Mutating a Minibinder Against an N-Acetyltransferase

A tyrosine, with leucine and methionine side chains nearby, marks the site where a 79-residue minibinder meets its target, an N-acetyltransferase. All structures and outcomes here come from computation, and none is an experimental measurement.

Target sequence: MLIQIETPDDIDAIHDLTSIAFEPMAYSDGTEAAIIGRLRASGDLTVSLVAEEDGEILGHVAFSPVMIDGVHAGWFGLGPMSVKPDRQRQGIGKALIARGLELLEKMGASGCALIGNPDVYRGAGFSSDGRLSYHDLDTRLVQHIVLHGPAPSGTLRFAPAFEN

Starting binder: MALTKEEKELLKELKEFKKLFDEAKEEAKEEGIDLTDDELFDKLADAIDAEKQENHSIFYELRMQKERKKFRKSFKEFL

Structure prediction before any mutation:
Amino acid sequence: MLIQIETPDDIDAIHDLTSIAFEPMAYSDGTEAAIIGRLRASGDLTVSLVAEEDGEILGHVAFSPVMIDGVHAGWFGLGPMSVKPDRQRQGIGKALIARGLELLEKMGASGCALIGNPDVYRGAGFSSDGRLSYHDLDTRLVQHIVLHGPAPSGTLRFAPAFEN
Amino acid sequence: MALTKEEKELLKELKEFKKLFDEAKEEAKEEGIDLTDDELFDKLADAIDAEKQENHSIFYELRMQKERKKFRKSFKEFL
């Protein structure tokens, strides 16, 4: 299994994988696949990684800029991320996250944030100290990992692609 | 009055969750861990959901939290 930055030839496969992976939950409007396309078109798809094996894309992860209290200070948001349904629970998601964080760290990013289940992302180094918020959501779900500099505080806003 | 198929499925889910909840509450008591019912609910629900979650998106998580809020309300009434 190889994790690589996306190429133009991967775009259709990423769209198809994302659509299939989220079909049970939000597929009716193509929300997650459309978000990736909008991030790419707006220049906000900062890191886009595919997991590939035998010419098949098994997984994908996107990272995009986030604002904290209206300021982009080197923080990035994780998501969407998809793994083929028949390849789940084999560490592919964790490997995609780890490689994405490695690339963000090498770029000099301050850190990465996400909204998610603490039990899923703790193993990748994410945690919440209650200082980041997203709307009225329970702050234990608003998680981060610091790569460089101080721990963050304030209100998250994801890229415009997530709002349209 | 007969239960709909959906009401029967919800009742089954509530009974299964309550069994796990009562077991977790007893285990926490034996270990000397003091949790409110809401804290225990969240810890149990997180653990159950984490076993099946591989995909990630903010909209997926927001939808799951909305459904969890509905289930929590039903569970409190079931207790």

Mutations always belong to the binder. Each candidate is built on the running best, initially the starting binder, and compared with it.

Candidate 1. In p.Lys52Asn + p.Ser57Ile, the original lysine only grazes the target, while the serine contacts target Phe22 and hydrogen-bonds to Glu32. Is predicted binding better or worse? Result: Much worse, with no reliable bound model. Isoleucine cannot supply serine's side-chain hydrogen bond and may crowd the loop, but either mutation could be responsible.

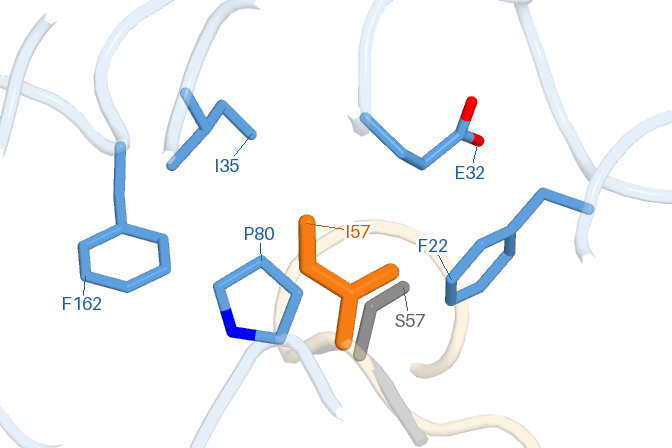
The p.Ser57Ile site near target Phe22 and Glu32, with the old side chain gray, the new one orange and target residues blue. Here and below, any dashes link polar atoms that lie close in one sampled model; the discussion ignores those that don't recur across predictions.

Candidate 2. Binder Asp46 pairs with target Arg140 and contacts Asn117, while His56 nestles among target Leu78, Met81, Leu114 and Tyr121. Briefly, what does p.Asp46Tyr + p.His56Trp do to predicted binding? Result: Impairs it severely. The complex cannot be modelled with confidence. Losing the salt bridge or overfilling the pocket could each account for this.

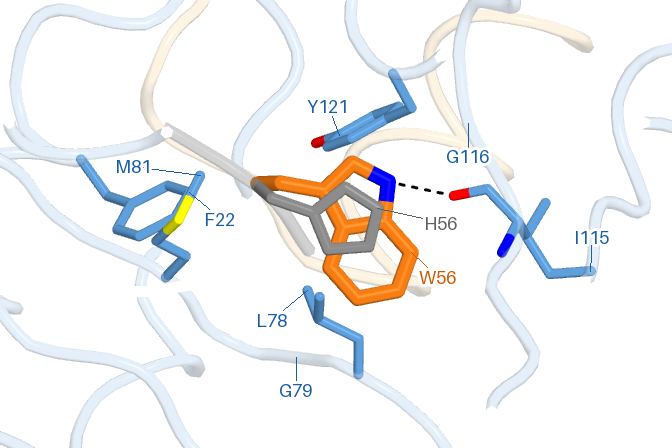
The p.His56Trp site with target Leu78, Met81 and Tyr121.

Candidate 3. Binder Glu54 touches target Val83 and Gln88 and bonds to the Arg89 backbone; His56 hydrogen-bonds to target Leu78, Met81 and Tyr121. Should p.Glu54Pro + p.His56Tyr be considered a downgrade? Result: No, a predicted upgrade, and the new running best. Pro54 keeps the Gln88 contact. Tyr56 retains the Met81 backbone bond and trades the others for one to the target's Ile115 backbone, adding packing against Gly79 and Ile115. Tyrosine may fill the pocket better, and proline may stiffen the loop.

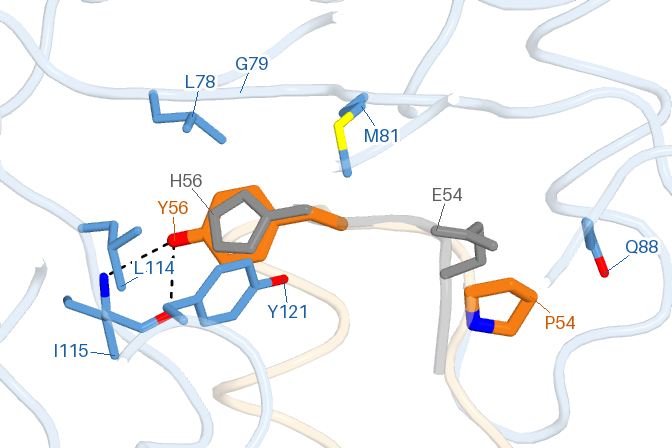
The p.His56Tyr + p.Glu54Pro sites with target Met81, Gln88, Ile115 and Tyr121.

Candidate 4. Binder Tyr56 spans the target pocket from Met81 to Ile115. Is the predicted effect of p.Tyr56Ile on affinity positive, negative or null? Result: Strongly negative. Isoleucine still touches target Leu78, Met81 and Tyr121 but loses Gly79 and Ile115. The pocket apparently prefers a ring with a polar group to a short hydrophobic branch.

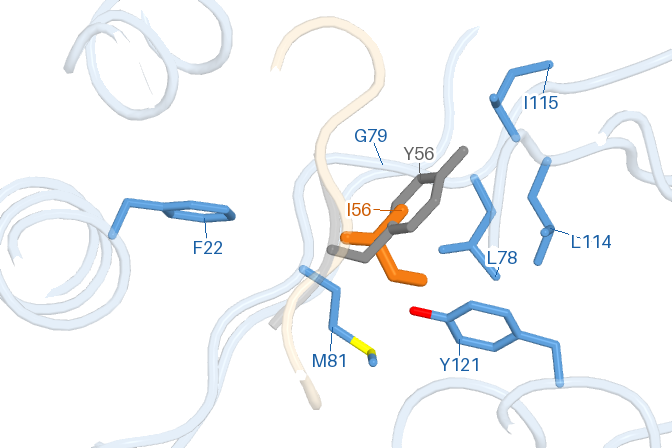
The p.Tyr56Ile site with target Leu78, Gly79, Met81 and Ile115.

Candidate 5. Binder Ala50 skims target Asn117, Asp119 and Val120, and Met64 rests on target Tyr27. Does p.Ala50Met + p.Met64Ser make a better or a worse binder? Result: A far worse one in prediction, with no dependable placement on the target. Methionine may lack room at position 50, though the change at 64 could also contribute.

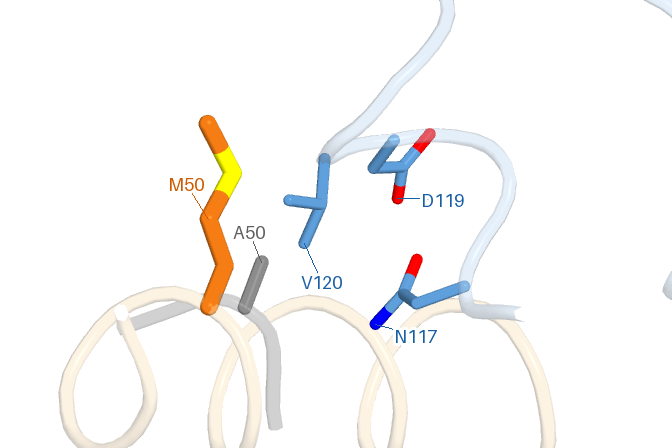
The p.Ala50Met site with target Asn117, Asp119 and Val120.

Candidate 6. Binder Leu62 lies against target Tyr134 and Leu137, and Arg63 against target Tyr27. With p.Leu62Lys + p.Arg63Lys, would the binder hold on more firmly? Result: No, less firmly, as modelled. Lys63 gains a salt bridge to target Asp29, but Lys62 loses Leu137. A charge beside that hydrophobic patch may cost more than the bridge returns.

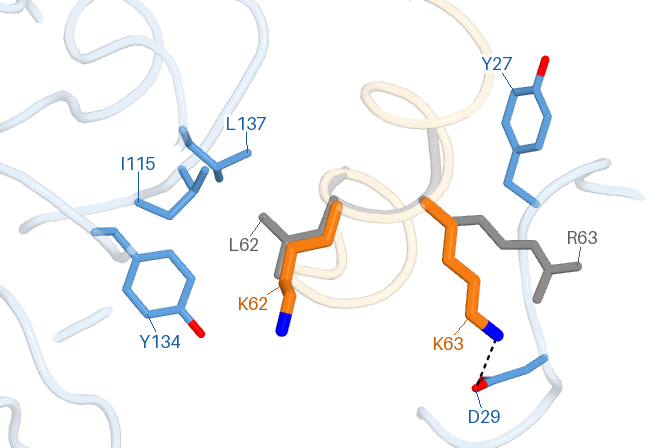
The p.Arg63Lys + p.Leu62Lys sites with target Tyr27, Asp29, Tyr134 and Leu137.

Candidate 7. Binder Asn55 hydrogen-bonds to the target backbone at Ala21 and Val83, and Glu67 leans on target Tyr27. For someone weighing an order, is p.Asn55Phe + p.Glu67Trp expected to bind better or worse? Result: Much worse; no trustworthy complex emerges. Phenylalanine cannot reproduce the amide's bonds, a plausible cause, although the tryptophan's effect is not separated.

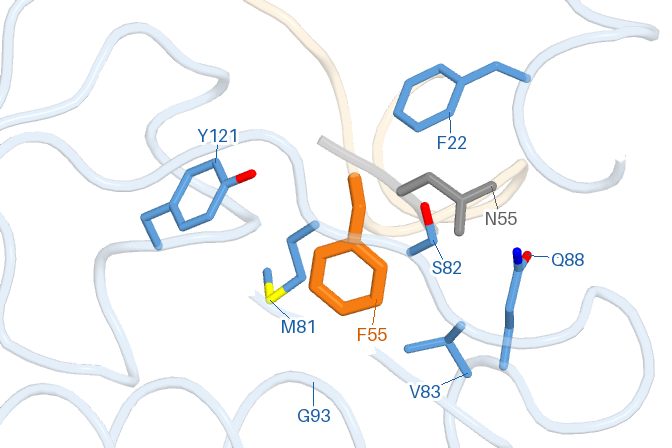
The p.Asn55Phe site with target Phe22, Ser82 and Val83.

Candidate 8. Binder Gln53 has no persistent partner, and Ile58 touches target Phe158 and Phe162. In short, how does p.Gln53Glu + p.Ile58Leu affect predicted binding? Result: Improves it, and both mutations join the running best. Glu53 meets target Val120, while Leu58 keeps the phenylalanines and adds Ile115. Leucine's shape may suit this hydrophobic cluster, but the credit cannot be divided here.

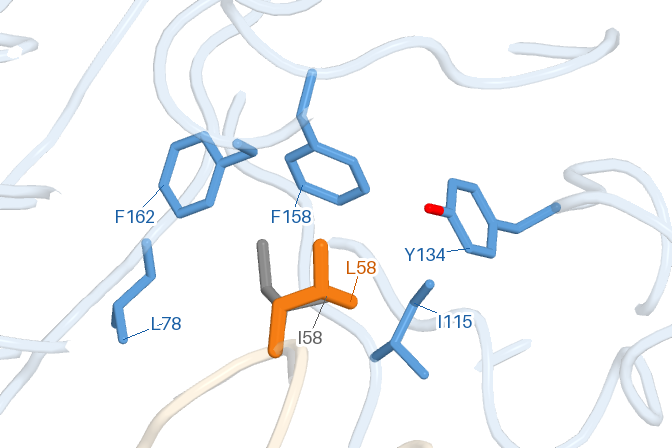
The p.Ile58Leu site with target Ile115, Phe158 and Phe162.

Candidate 9. Binder Glu51 makes a backbone hydrogen bond to target Arg89, and Tyr60 covers target Met25, Tyr27 and Ser28. Is p.Glu51Ala + p.Tyr60Asp a downgrade? Result: Yes, a predicted downgrade. Ala51 keeps the backbone bond. Asp60 bonds to the target backbone at Tyr27 and Ser28 but leaves Met25, suggesting that these polar contacts do not replace the ring's packing.

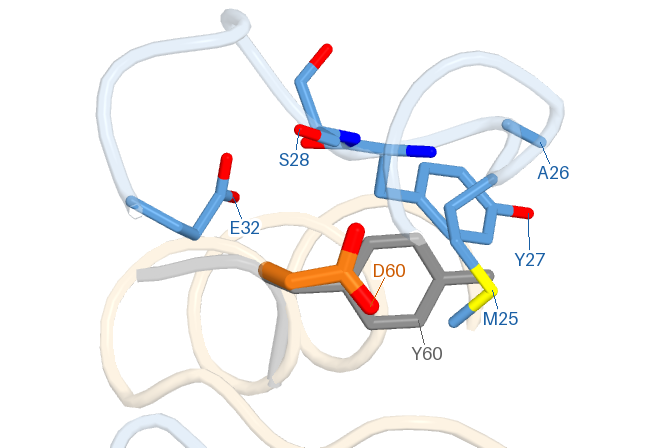
The p.Tyr60Asp site with target Met25, Tyr27 and Ser28.

Candidate 10. Binder Glu53 sits against target Val120. Is the computed effect of p.Glu53Met on affinity positive, negative or null? Result: Strongly negative. Methionine only brushes target Met25, Arg89 and Val120. A hydrophobic side chain seems to find no firm seat here, though the contacts do not explain so large a drop.

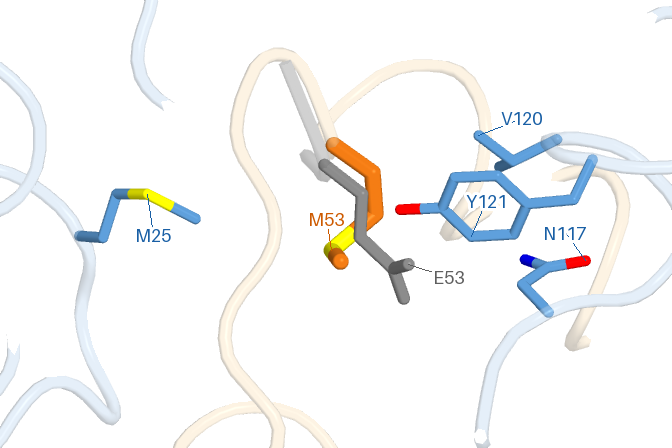
The p.Glu53Met site with target Met25 and Val120.

Candidate 11. Does p.Glu53Lys, reversing the charge beside target Val120, give a better or a worse binder? Result: A worse one, by prediction. Lysine makes only glancing contacts, including target Arg89 and Asn117, although binder Asp49 gains a hydrogen bond to Asn117. Glutamate may suit the nearby arginine and amide, but charge alone does not explain why methionine fares worse than lysine.

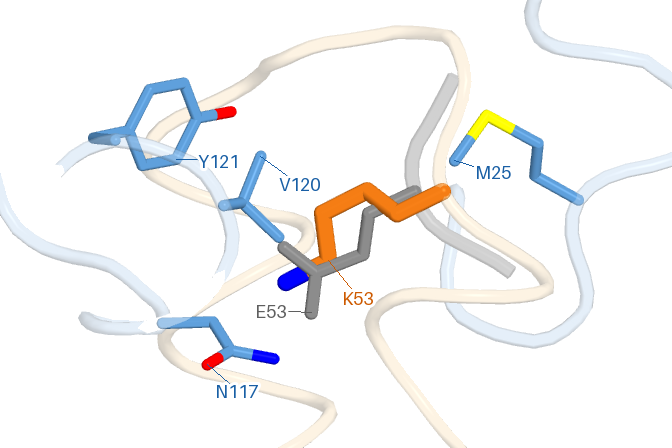
The p.Glu53Lys site with target Asn117, Val120 and Tyr121.

Candidate 12. Binder Glu61 lies on target Ile115 and Gly116. With p.Glu61Phe, would the binder grip more firmly? Result: Yes, more firmly in the model, and this becomes the running best. Phe61 keeps those neighbours and extends to target Asn117 and Leu141. A ring probably suits this largely nonpolar surface better than a carboxylate with no charged partner.

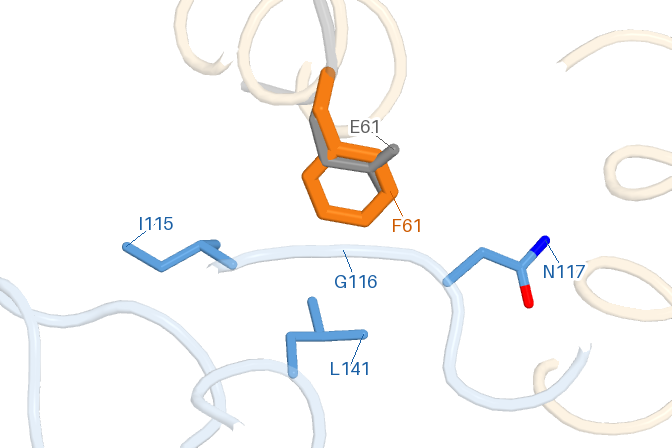
The p.Glu61Phe site with target Ile115, Gly116, Asn117 and Leu141.

Candidate 13. Binder Asp46 bridges to target Arg140, despite lying near the like-charged Asp119, and Phe61 covers the target from Ile115 to Leu141. Should p.Asp46Phe + p.Phe61Pro bind better or worse? Result: Much worse, according to a prediction that finds no convincing bound arrangement. The salt bridge is no longer possible, and proline both removes the ring and may distort its helix.

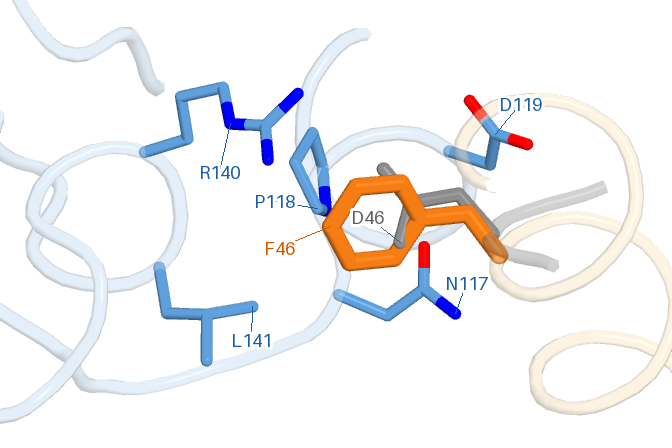
The p.Asp46Phe site with target Asn117, Asp119 and Arg140.

Candidate 14. Binder Arg63 now forms salt bridges with target Asp29 and Glu32 and bonds to the Tyr27 backbone. Briefly, what does p.Arg63Asn do to predicted binding? Result: No appreciable effect, so the running best stands. Asparagine keeps only the bond to Tyr27. The bridges apparently add little, perhaps because water competes for these charges.

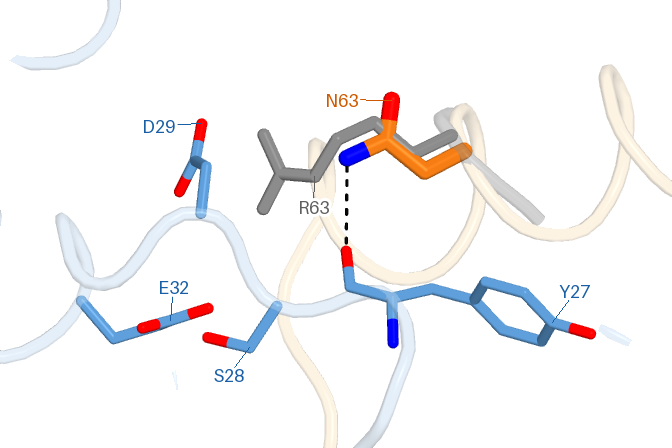
The p.Arg63Asn site with target Tyr27, Asp29 and Glu32.

Candidate 15. Binder Asp46 contacts target Asn117 and Arg140, while Lys52 just skirts target Met25 and Arg89. Does p.Asp46His + p.Lys52Ser count as a downgrade? Result: Yes, a large predicted one, without a credible docked structure. Every Asp46 replacement tried has this outcome, which points to the salt bridge, but each comes with another mutation.

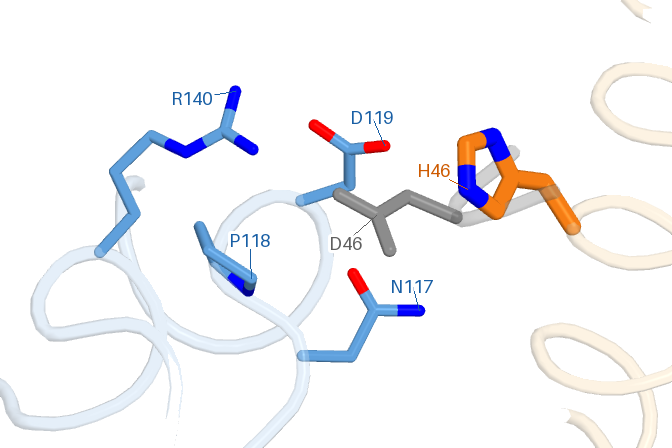
The p.Asp46His site with target Asn117, Asp119 and Arg140.

Candidate 16. Binder Asn55 links the target backbone at Ala21 and Val83. Is the modelled effect of p.Asn55Thr on affinity positive, negative or null? Result: Strongly negative. Threonine keeps the packing and the Val83 bond, and adds a bond to target Gln88, but loses the one to Ala21. Binder Glu53 also slips off target Asn117 and Val120. The amide's ability to join both backbone sites probably matters.

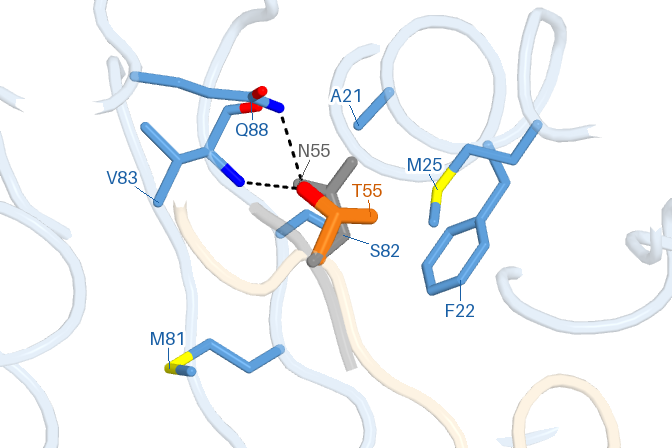
The p.Asn55Thr site with target Ala21, Val83 and Gln88.

Candidate 17. Binder Phe59 contacts target Ile35 and Phe162, and Met64 contacts target Tyr27. Does p.Phe59Lys + p.Met64Gly yield a better or a worse binder? Result: Neither; predicted binding stays comparable, and the running best is kept. Lys59 merely grazes target Asn164, and Gly64 hardly reaches Tyr27. The lost packing seems dispensable. Binder Glu53 loses its contacts here too, so that shift alone is unlikely to explain candidate 16.

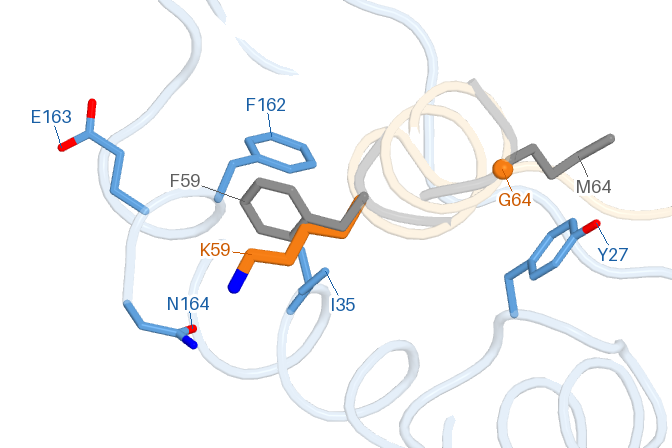
The p.Phe59Lys + p.Met64Gly sites with target Tyr27, Ile35, Phe162 and Asn164.

The overall best is candidate 12, carrying p.Gln53Glu + p.Glu54Pro + p.His56Tyr + p.Ile58Leu + p.Glu61Phe. It is predicted to bind far better than the starting binder, with a confidently modelled interface.

Final binder: MALTKEEKELLKELKEFKKLFDEAKEEAKEEGIDLTDDELFDKLADAIDAEKEPNYSLFYFLRMQKERKKFRKSFKEFL

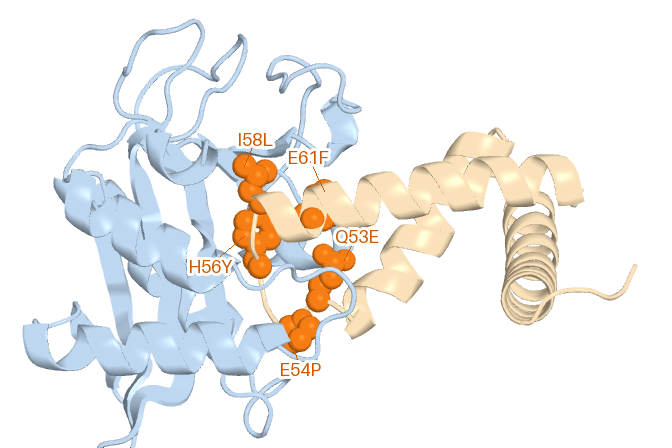
The final complex, with the target pale blue, the binder pale orange and side chains that differ from the start as orange spheres.

The predictions favor a binder anchored by its loop and the following helix. Single mutations support Glu53 beside target Asn117 and Val120, Asn55 joining the target backbone at Ala21 and Val83, Tyr56 reaching the target's Ile115 backbone, and Phe61 covering target Ile115 and Leu141. Paired mutations suggest, less certainly, keeping the binder's acidic Asp46 opposite target Arg140, small Ala50 and Ser57, Pro54 in the loop, and hydrophobic packing from Leu58, Tyr60 and Leu62. Binder positions 59, 63 and 64 appear tolerant. The predictions argue against methionine or lysine at 53, replacing the amide at 55, isoleucine at 56, and probably against trading the packing at 60 or 62 for charge.